# Varying a minibinder against ribosome-binding factor A

The target is ribosome-binding factor A from Bacteroidota.

Target sequence: MSIRTEKISRAMQRDLAPLLSRFCQRILPGELVTVVEVVATADLGLAKIYVSILGAKDKDKSLTTIEFHNKEIRQELAKVIGKRIRKIPELNFYLDTTIDHAQRINKLLDNLDIGEK

Starting binder sequence: SDEDEELLAALAYFVLIELENLGTDDYRPFIDMAAGKFKLSDELRRRLVARVRRGMRAIARRRAR

Backbone model:
Amino acid sequence: MSIRTEKISRAMQRDLAPLLSRFCQRILPGELVTVVEVVATADLGLAKIYVSILGAKDKDKSLTTIEFHNKEIRQELAKVIGKRIRKIPELNFYLDTTIDHAQRINKLLDNLDIGEK
Amino acid sequence: SDEDEELLAALAYFVLIELENLGTDDYRPFIDMAAGKFKLSDELRRRLVARVRRGMRAIARRRAR
């Protein structure tokens, strides 16, 4: 992922996270949804949205519900971003795994013990 | 209690990600939301705060370099 694409991905994550959280409080009451990572393609045709879902009986069903509202979520994202990026990519939603959550936190802590082993 | 530890780890991860996504250090609203939705006892709420604060301190140490 290029530096420009990574910068756009991080900016999109910042804008999408509160929007998606509020949206999901309405369509998935009783669950917590947050954006873990956004990976946009270089041409901005697609953005992969990795979400963490807590409190769901069936996370795959919850993800399907999010996907059912994909067009509406994308429209809301477009309103927030405005003209700050060249175009609004199509959104594909994926579940982030529990193992990835724990490993990401541990690696974040380990990488900042720089020069130490 | 292993279930409590897994829940606290997941909730702390959730809060830390939200703080990063919004660029804020104000964790209280996210703690309140998590505690309400998962009906955390006062003990579990305190443990969640402790985990979040530990993570925030680790992140702050990294930025200070």

Every structure and binding outcome here is predicted from a computer model, not measured.

## 1. Does it matter whether position 61 is arginine or lysine?

R61K scores about level with the start, which remains the working design. R61, in the binder's third helix, has no consistent partner on the target, and the lysine only grazes target L112. The swap keeps a positive charge at what appears to be a peripheral position.

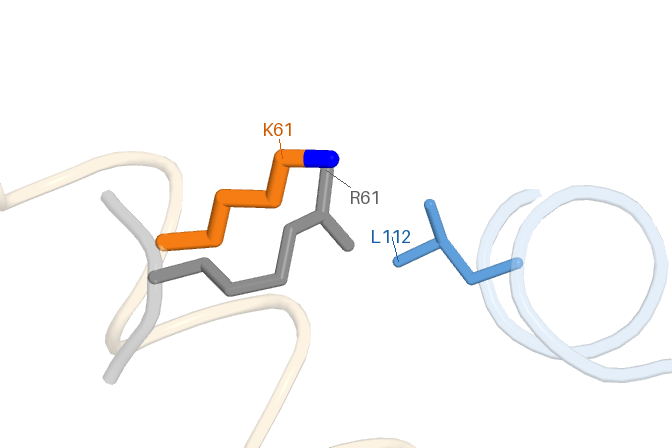
R61K near target L112, with the old side chain in gray, the new one in orange and the target's residues in blue. These views use one predicted model apiece and draw its polar contacts as dashes; a bond that most other predictions lack is treated as absent in the text.

## 2. What do proline at 22 and tyrosine at 62 do together?

L22P with R62Y is predicted to destabilize the complex, and both are dropped. Binder L22, in the first helix, rests against target P18, while R62 only brushes target L108. The variant cannot be placed reliably on the target. Proline tends to disrupt helices and is the likelier cause, though the pair does not isolate it.

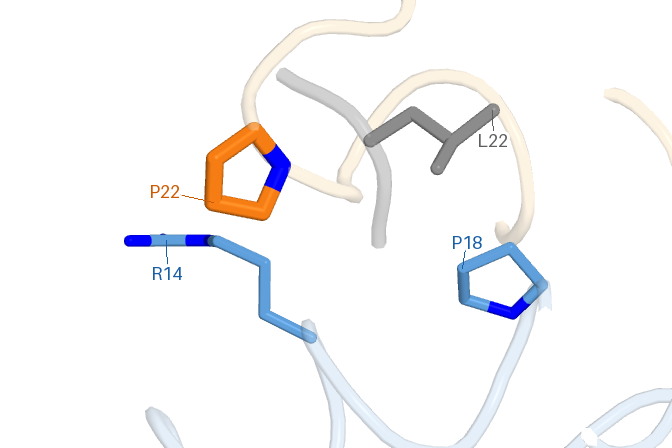
L22P, overlaid on the working design's pose, beside target R14 and P18.

## 3. Can leucine stand in for glutamate at 18?

E18L scores below the working design. E18, in the binder's first helix, lies against T34 on a target strand and forms a hydrogen bond with it. Leucine's side chain cannot make that bond, which may be why the variant has no well-defined binding mode.

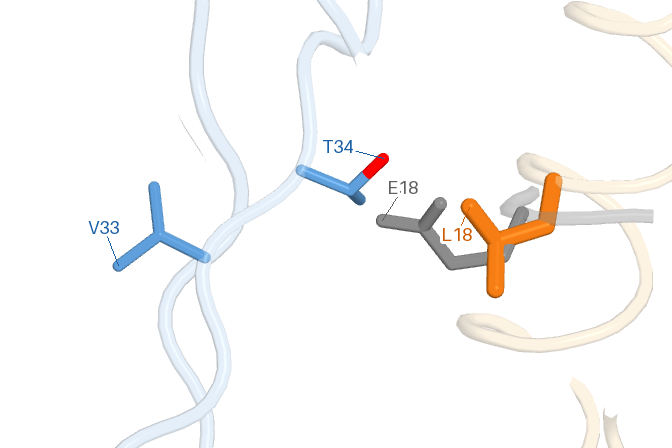
E18L next to target V33 and T34.

## 4. What happens when R62 is trimmed to alanine?

R62A leaves predicted stability essentially unchanged and is not kept. The arginine's faint contact with target L108 disappears, while binder F14 picks up target L54. The long side chain at 62 seems dispensable.

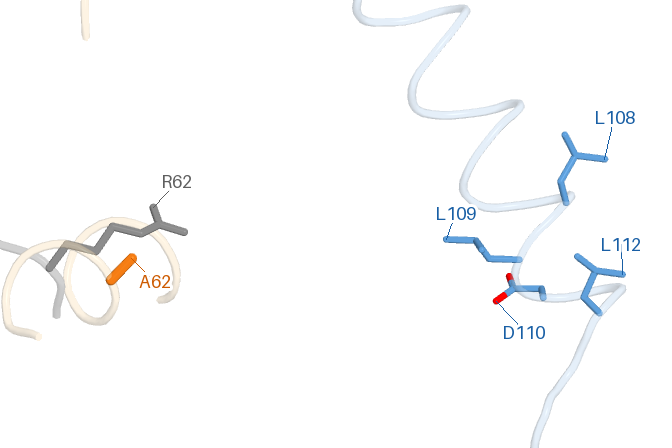
R62A with target L108, L109, D110 and L112.

## 5. What does a hydroxyl on the ring at 14 change?

F14Y is predicted to stabilize the complex and joins the working design. From the first helix, binder F14 sits against target strand residues L32 and T34. Tyrosine keeps both and also reaches target L54. Fuller coverage of this patch may help, but F14 gains L54 in step 4 without benefit, so that contact is probably not the whole explanation.

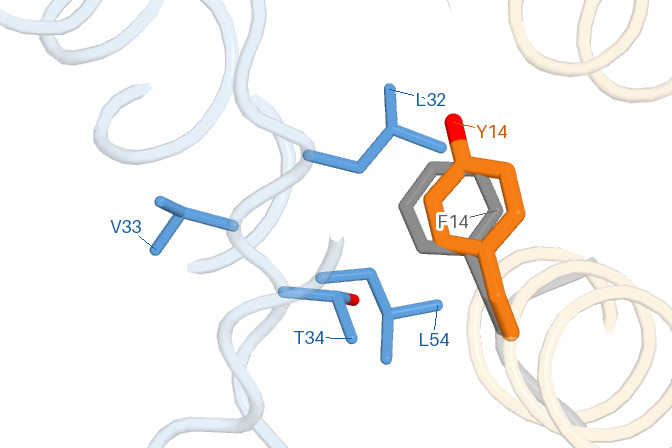
F14Y among target L32, V33, T34 and L54.

## 6. How does leucine compare with tyrosine at 13?

Y13L scores on a par with the working design, so the tyrosine stays. Y13, in the binder's first helix, hydrogen-bonds to target H101 and leans on both H101 and I105, whereas leucine just skims target A102. The contacts do not explain why this loss costs so little.

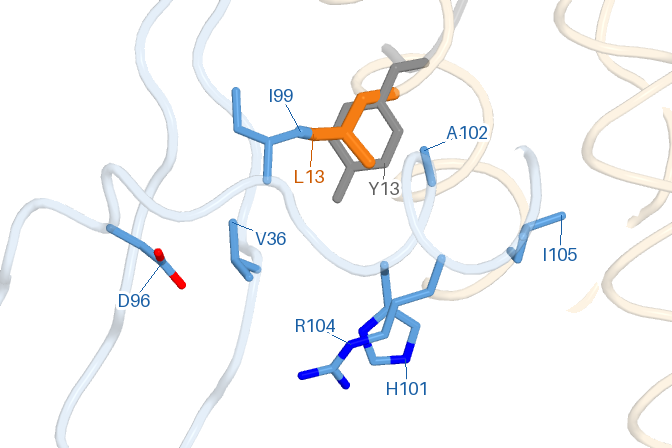
Y13L with nearby target residues, including H101, A102 and I105.

## 7. Does threonine suit position 18?

E18T scores far below the working design. The glutamate's hydrogen bond and close fit with target T34 shrink to a glancing touch, and binder K37 loses contact with target E31. Threonine can form hydrogen bonds, but it is probably too short to make this one.

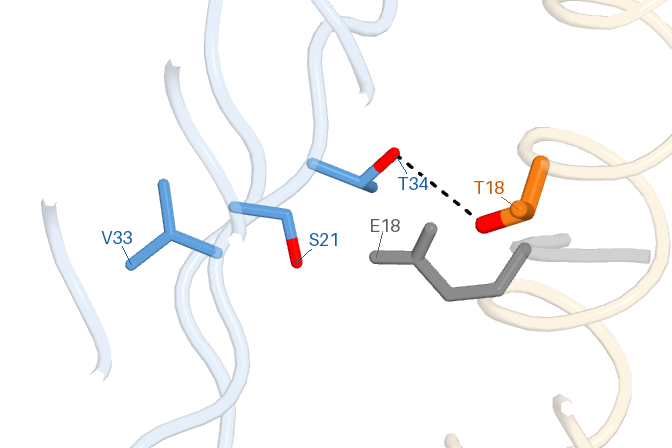
E18T facing target S21, V33 and T34.

## 8. What about tyrosine at 18?

E18Y is predicted to destabilize the complex severely and is set aside. With glutamate the binder is hydrogen-bonded to target T34, and with tyrosine its placement becomes uncertain. Tyrosine offers length and a polar tip, but its rigid, uncharged ring may not fit where the flexible glutamate does.

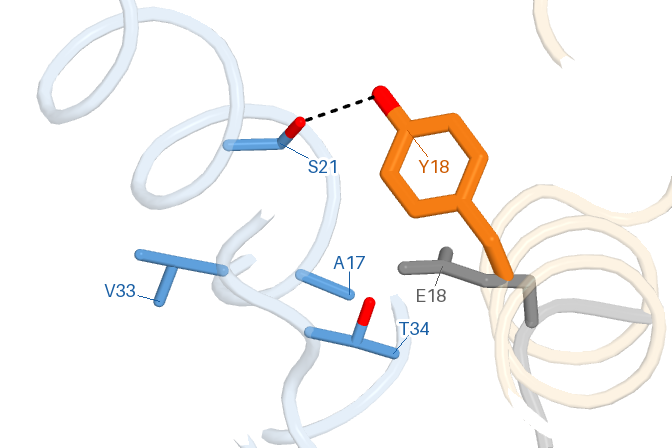
E18Y alongside target A17, S21, V33 and T34.

## 9. How do arginine at 13 and tryptophan at 33 fare?

Together, Y13R and M33W score far below the working design. Binder Y13 normally engages target H101 and I105, and M33, in the second helix, meets target L32. The variant yields no trustworthy pose. A charge beside I105 or a bulky ring beside L32 could be responsible, and the two effects cannot be separated.

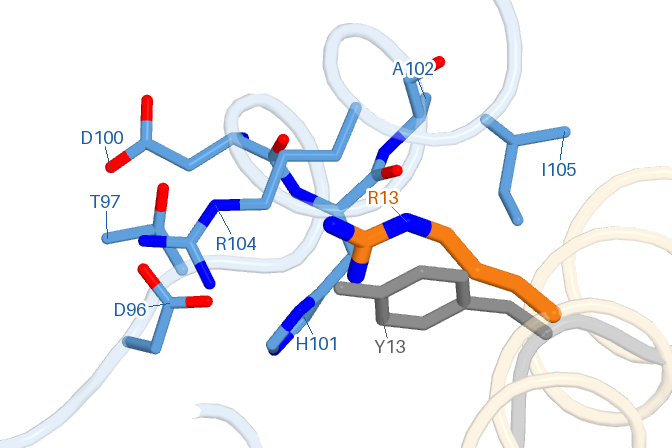
Y13R, overlaid on the working design's pose, near target residues including D100, H101, R104 and I105.

## 10. What if proline at 22 comes with arginine at 37?

L22P plus K37R is predicted to destabilize the complex greatly, so neither is kept. In the working design, L22 meets target P18, and K37, in the second helix, lies along target E31 and L32. The new contacts cannot be read with confidence. Both proline variants lose ground, which points toward a disturbed first helix without clearing K37R.

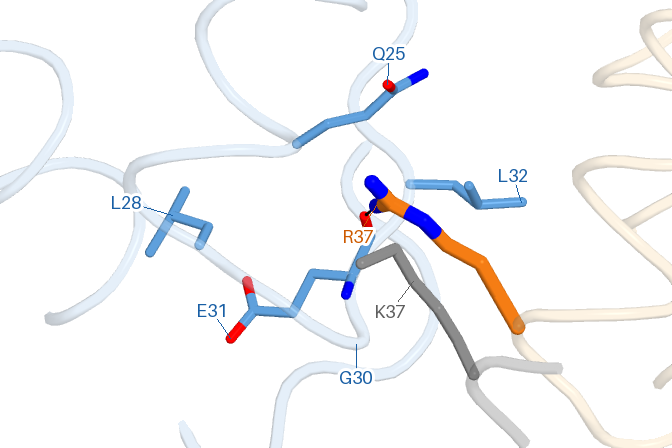
K37R with target Q25, L28, G30, E31 and L32.

## 11. How does position 22 respond to an aromatic ring?

L22F scores above the working design and is carried forward with F14Y. Like leucine, phenylalanine rests on P18 in a target helix. Aromatic faces often sit well against proline rings, so the gain may reflect a better match with the same partner. It comes even though binder Y13 loses its packing against target H101.

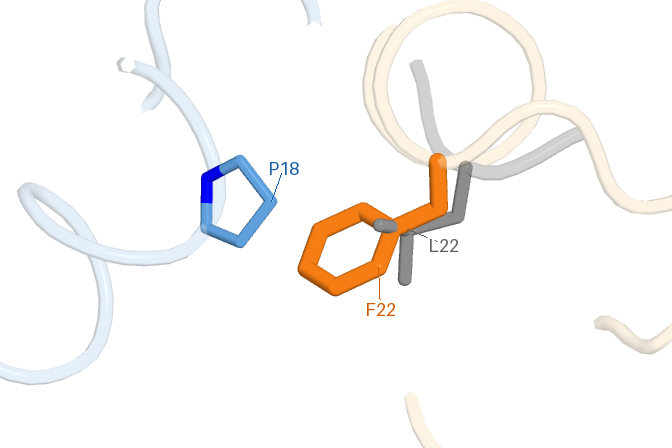
L22F beside target P18.

## 12. What comes of isoleucine at 18 and valine at 59?

The pair E18I and I59V scores far below the working design. Beforehand, binder E18 sits against target T34, and I59, in the third helix, against target L108. Afterward, the model finds no dependable arrangement. The other substitutions at 18 make E18I the main suspect, although I59V may contribute.

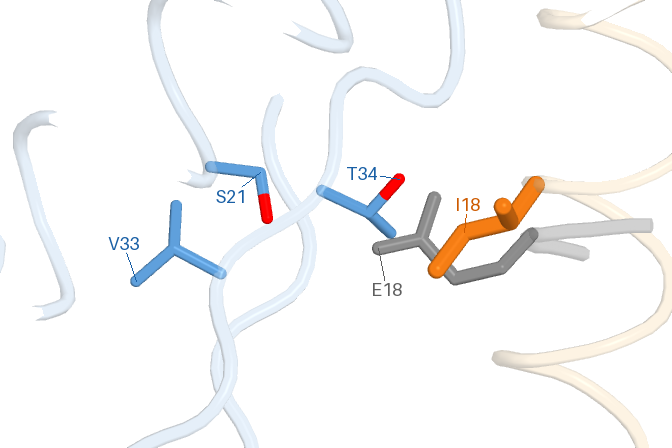
E18I near target S21, V33 and T34.

## 13. What is the effect of valine at 37 with arginine at 50?

K37V and A50R together are predicted to stabilize the complex, and both enter the working design. Binder K37 hydrogen-bonds to the backbone of target P29 and touches E31 and L32. Valine gives up that bond and nestles against target G30 and L32, suggesting that a compact nonpolar group suits this loop edge.

Position 50, in the binder's third helix, makes no lasting contact as either residue. Arginine could still act on the binder's own fold, so the credit belongs to the pair.

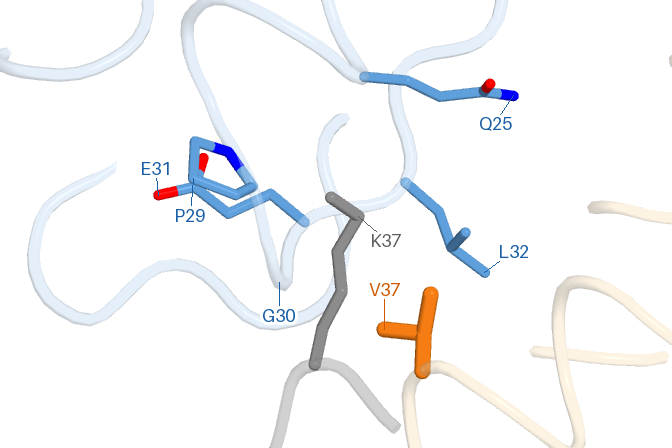
K37V beside target Q25, P29, G30, E31 and L32.

## 14. Where do alanine at 2 and isoleucine at 22 lead?

D2A with F22I scores below the working design and is discarded. Binder position 2 does not engage the target before or after. Isoleucine keeps the contact with target P18, and its backbone hydrogen-bonds to target R14. The binder also shifts, bringing its Y14 against target T34 and its V37 against target E31. Losing the ring may outweigh these additions, though D2A could matter too.

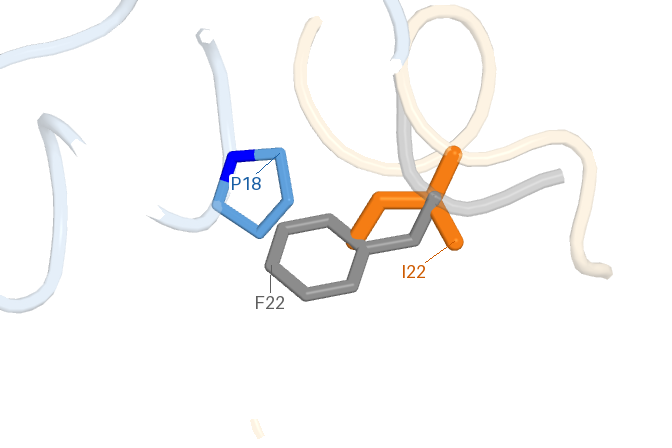
F22I at target P18, with the earlier binder overlaid on the new pose.

## 15. Can arginine take the place of asparagine at 21?

N21R is predicted to destabilize the complex sharply, and asparagine stays. From the binder's first helix, N21 hydrogen-bonds to target Q13 and to the backbone of target V35 while touching A17, bridging a helix and a strand. Arginine is probably too long for that space, and the variant has no convincing pose.

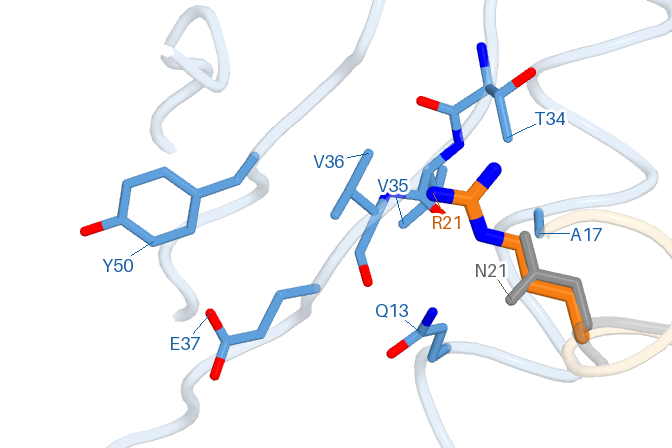
N21R, overlaid on the working design's pose, among target residues including Q13, A17 and V35.

## 16. How does leucine at 13 combine with arginine at 33?

Y13L with M33R scores above the working design, and both are adopted. By now binder Y13 only grazes target V36 and D96, whereas leucine settles against target H101 and I105. Arginine keeps methionine's partners, target Q25 and L32, which may suit its polar tip and nonpolar stem. Target T34 gains contact with binder Y14 and loses it with binder I17.

Y13L alone is neutral in step 6, but in a different background, so the gain cannot be assigned to either substitution.

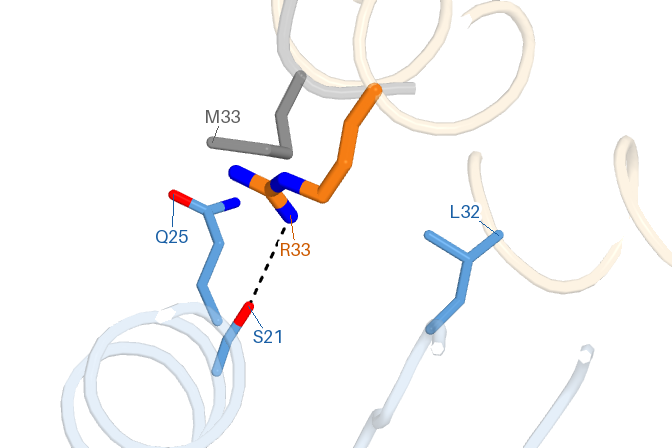
M33R with target S21, Q25 and L32.

## 17. Does serine at 10 make a difference?

A10S has no appreciable effect on predicted stability, and the working design keeps alanine. Either residue at this first-helix position only brushes target L54, so the added hydroxyl seems to find little to do.

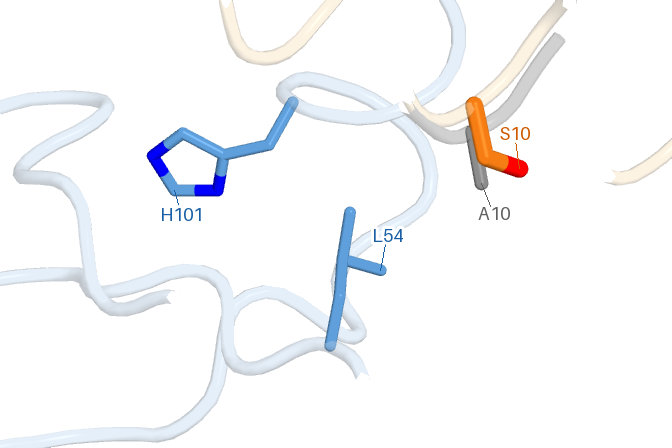
A10S near target L54 and H101.

## What does this target want from a binder?

The best design overall comes from step 16 and carries Y13L, F14Y, L22F, M33R, K37V and A50R. It scores far above the start, and its interface is modeled with confidence.

Final binder sequence: SDEDEELLAALALYVLIELENFGTDDYRPFIDRAAGVFKLSDELRRRLVRRVRRGMRAIARRRAR

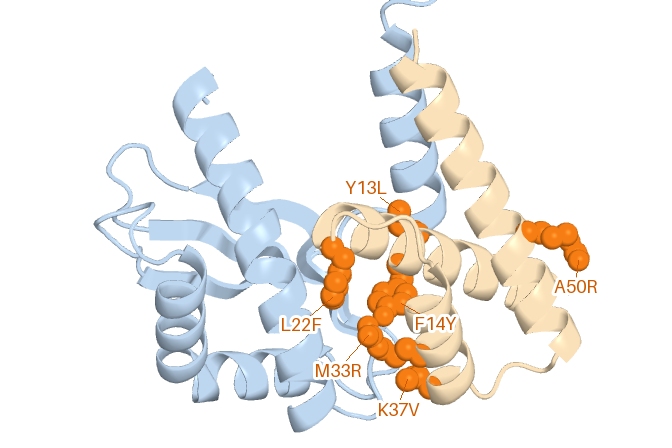
The final complex, with the target in pale blue, the binder in pale orange and the side chains that differ from the start as orange spheres.

The predictions favor keeping the polar anchors on the binder's first helix: glutamate at 18, hydrogen-bonded to target T34, and asparagine at 21, linking target Q13 to the backbone of V35. Aromatic rings flank them, with tyrosine at 14 over target L32 and T34 and phenylalanine at 22 against target P18 and S21. Leucine at 13 covers target H101 and I105, though its advantage over tyrosine is not established.

The binder's second helix gathers around target L32. Binder R33, V37 and F38 all touch it, and they extend respectively to target Q25, to G30, and to L54 and G55. The favored combination is a long side chain with a polar tip at 33, a compact nonpolar one at 37 and a ring at 38. However, R33 and V37 each arrive with another substitution, and F38 is never varied.

The single substitutions at binder positions 10, 61 and 62 change little. The predictions argue against replacing E18 or putting a long, charged residue at 21. More tentatively, because the evidence comes from pairs, they also disfavor proline or isoleucine at 22, and arginine at 13 combined with tryptophan at 33.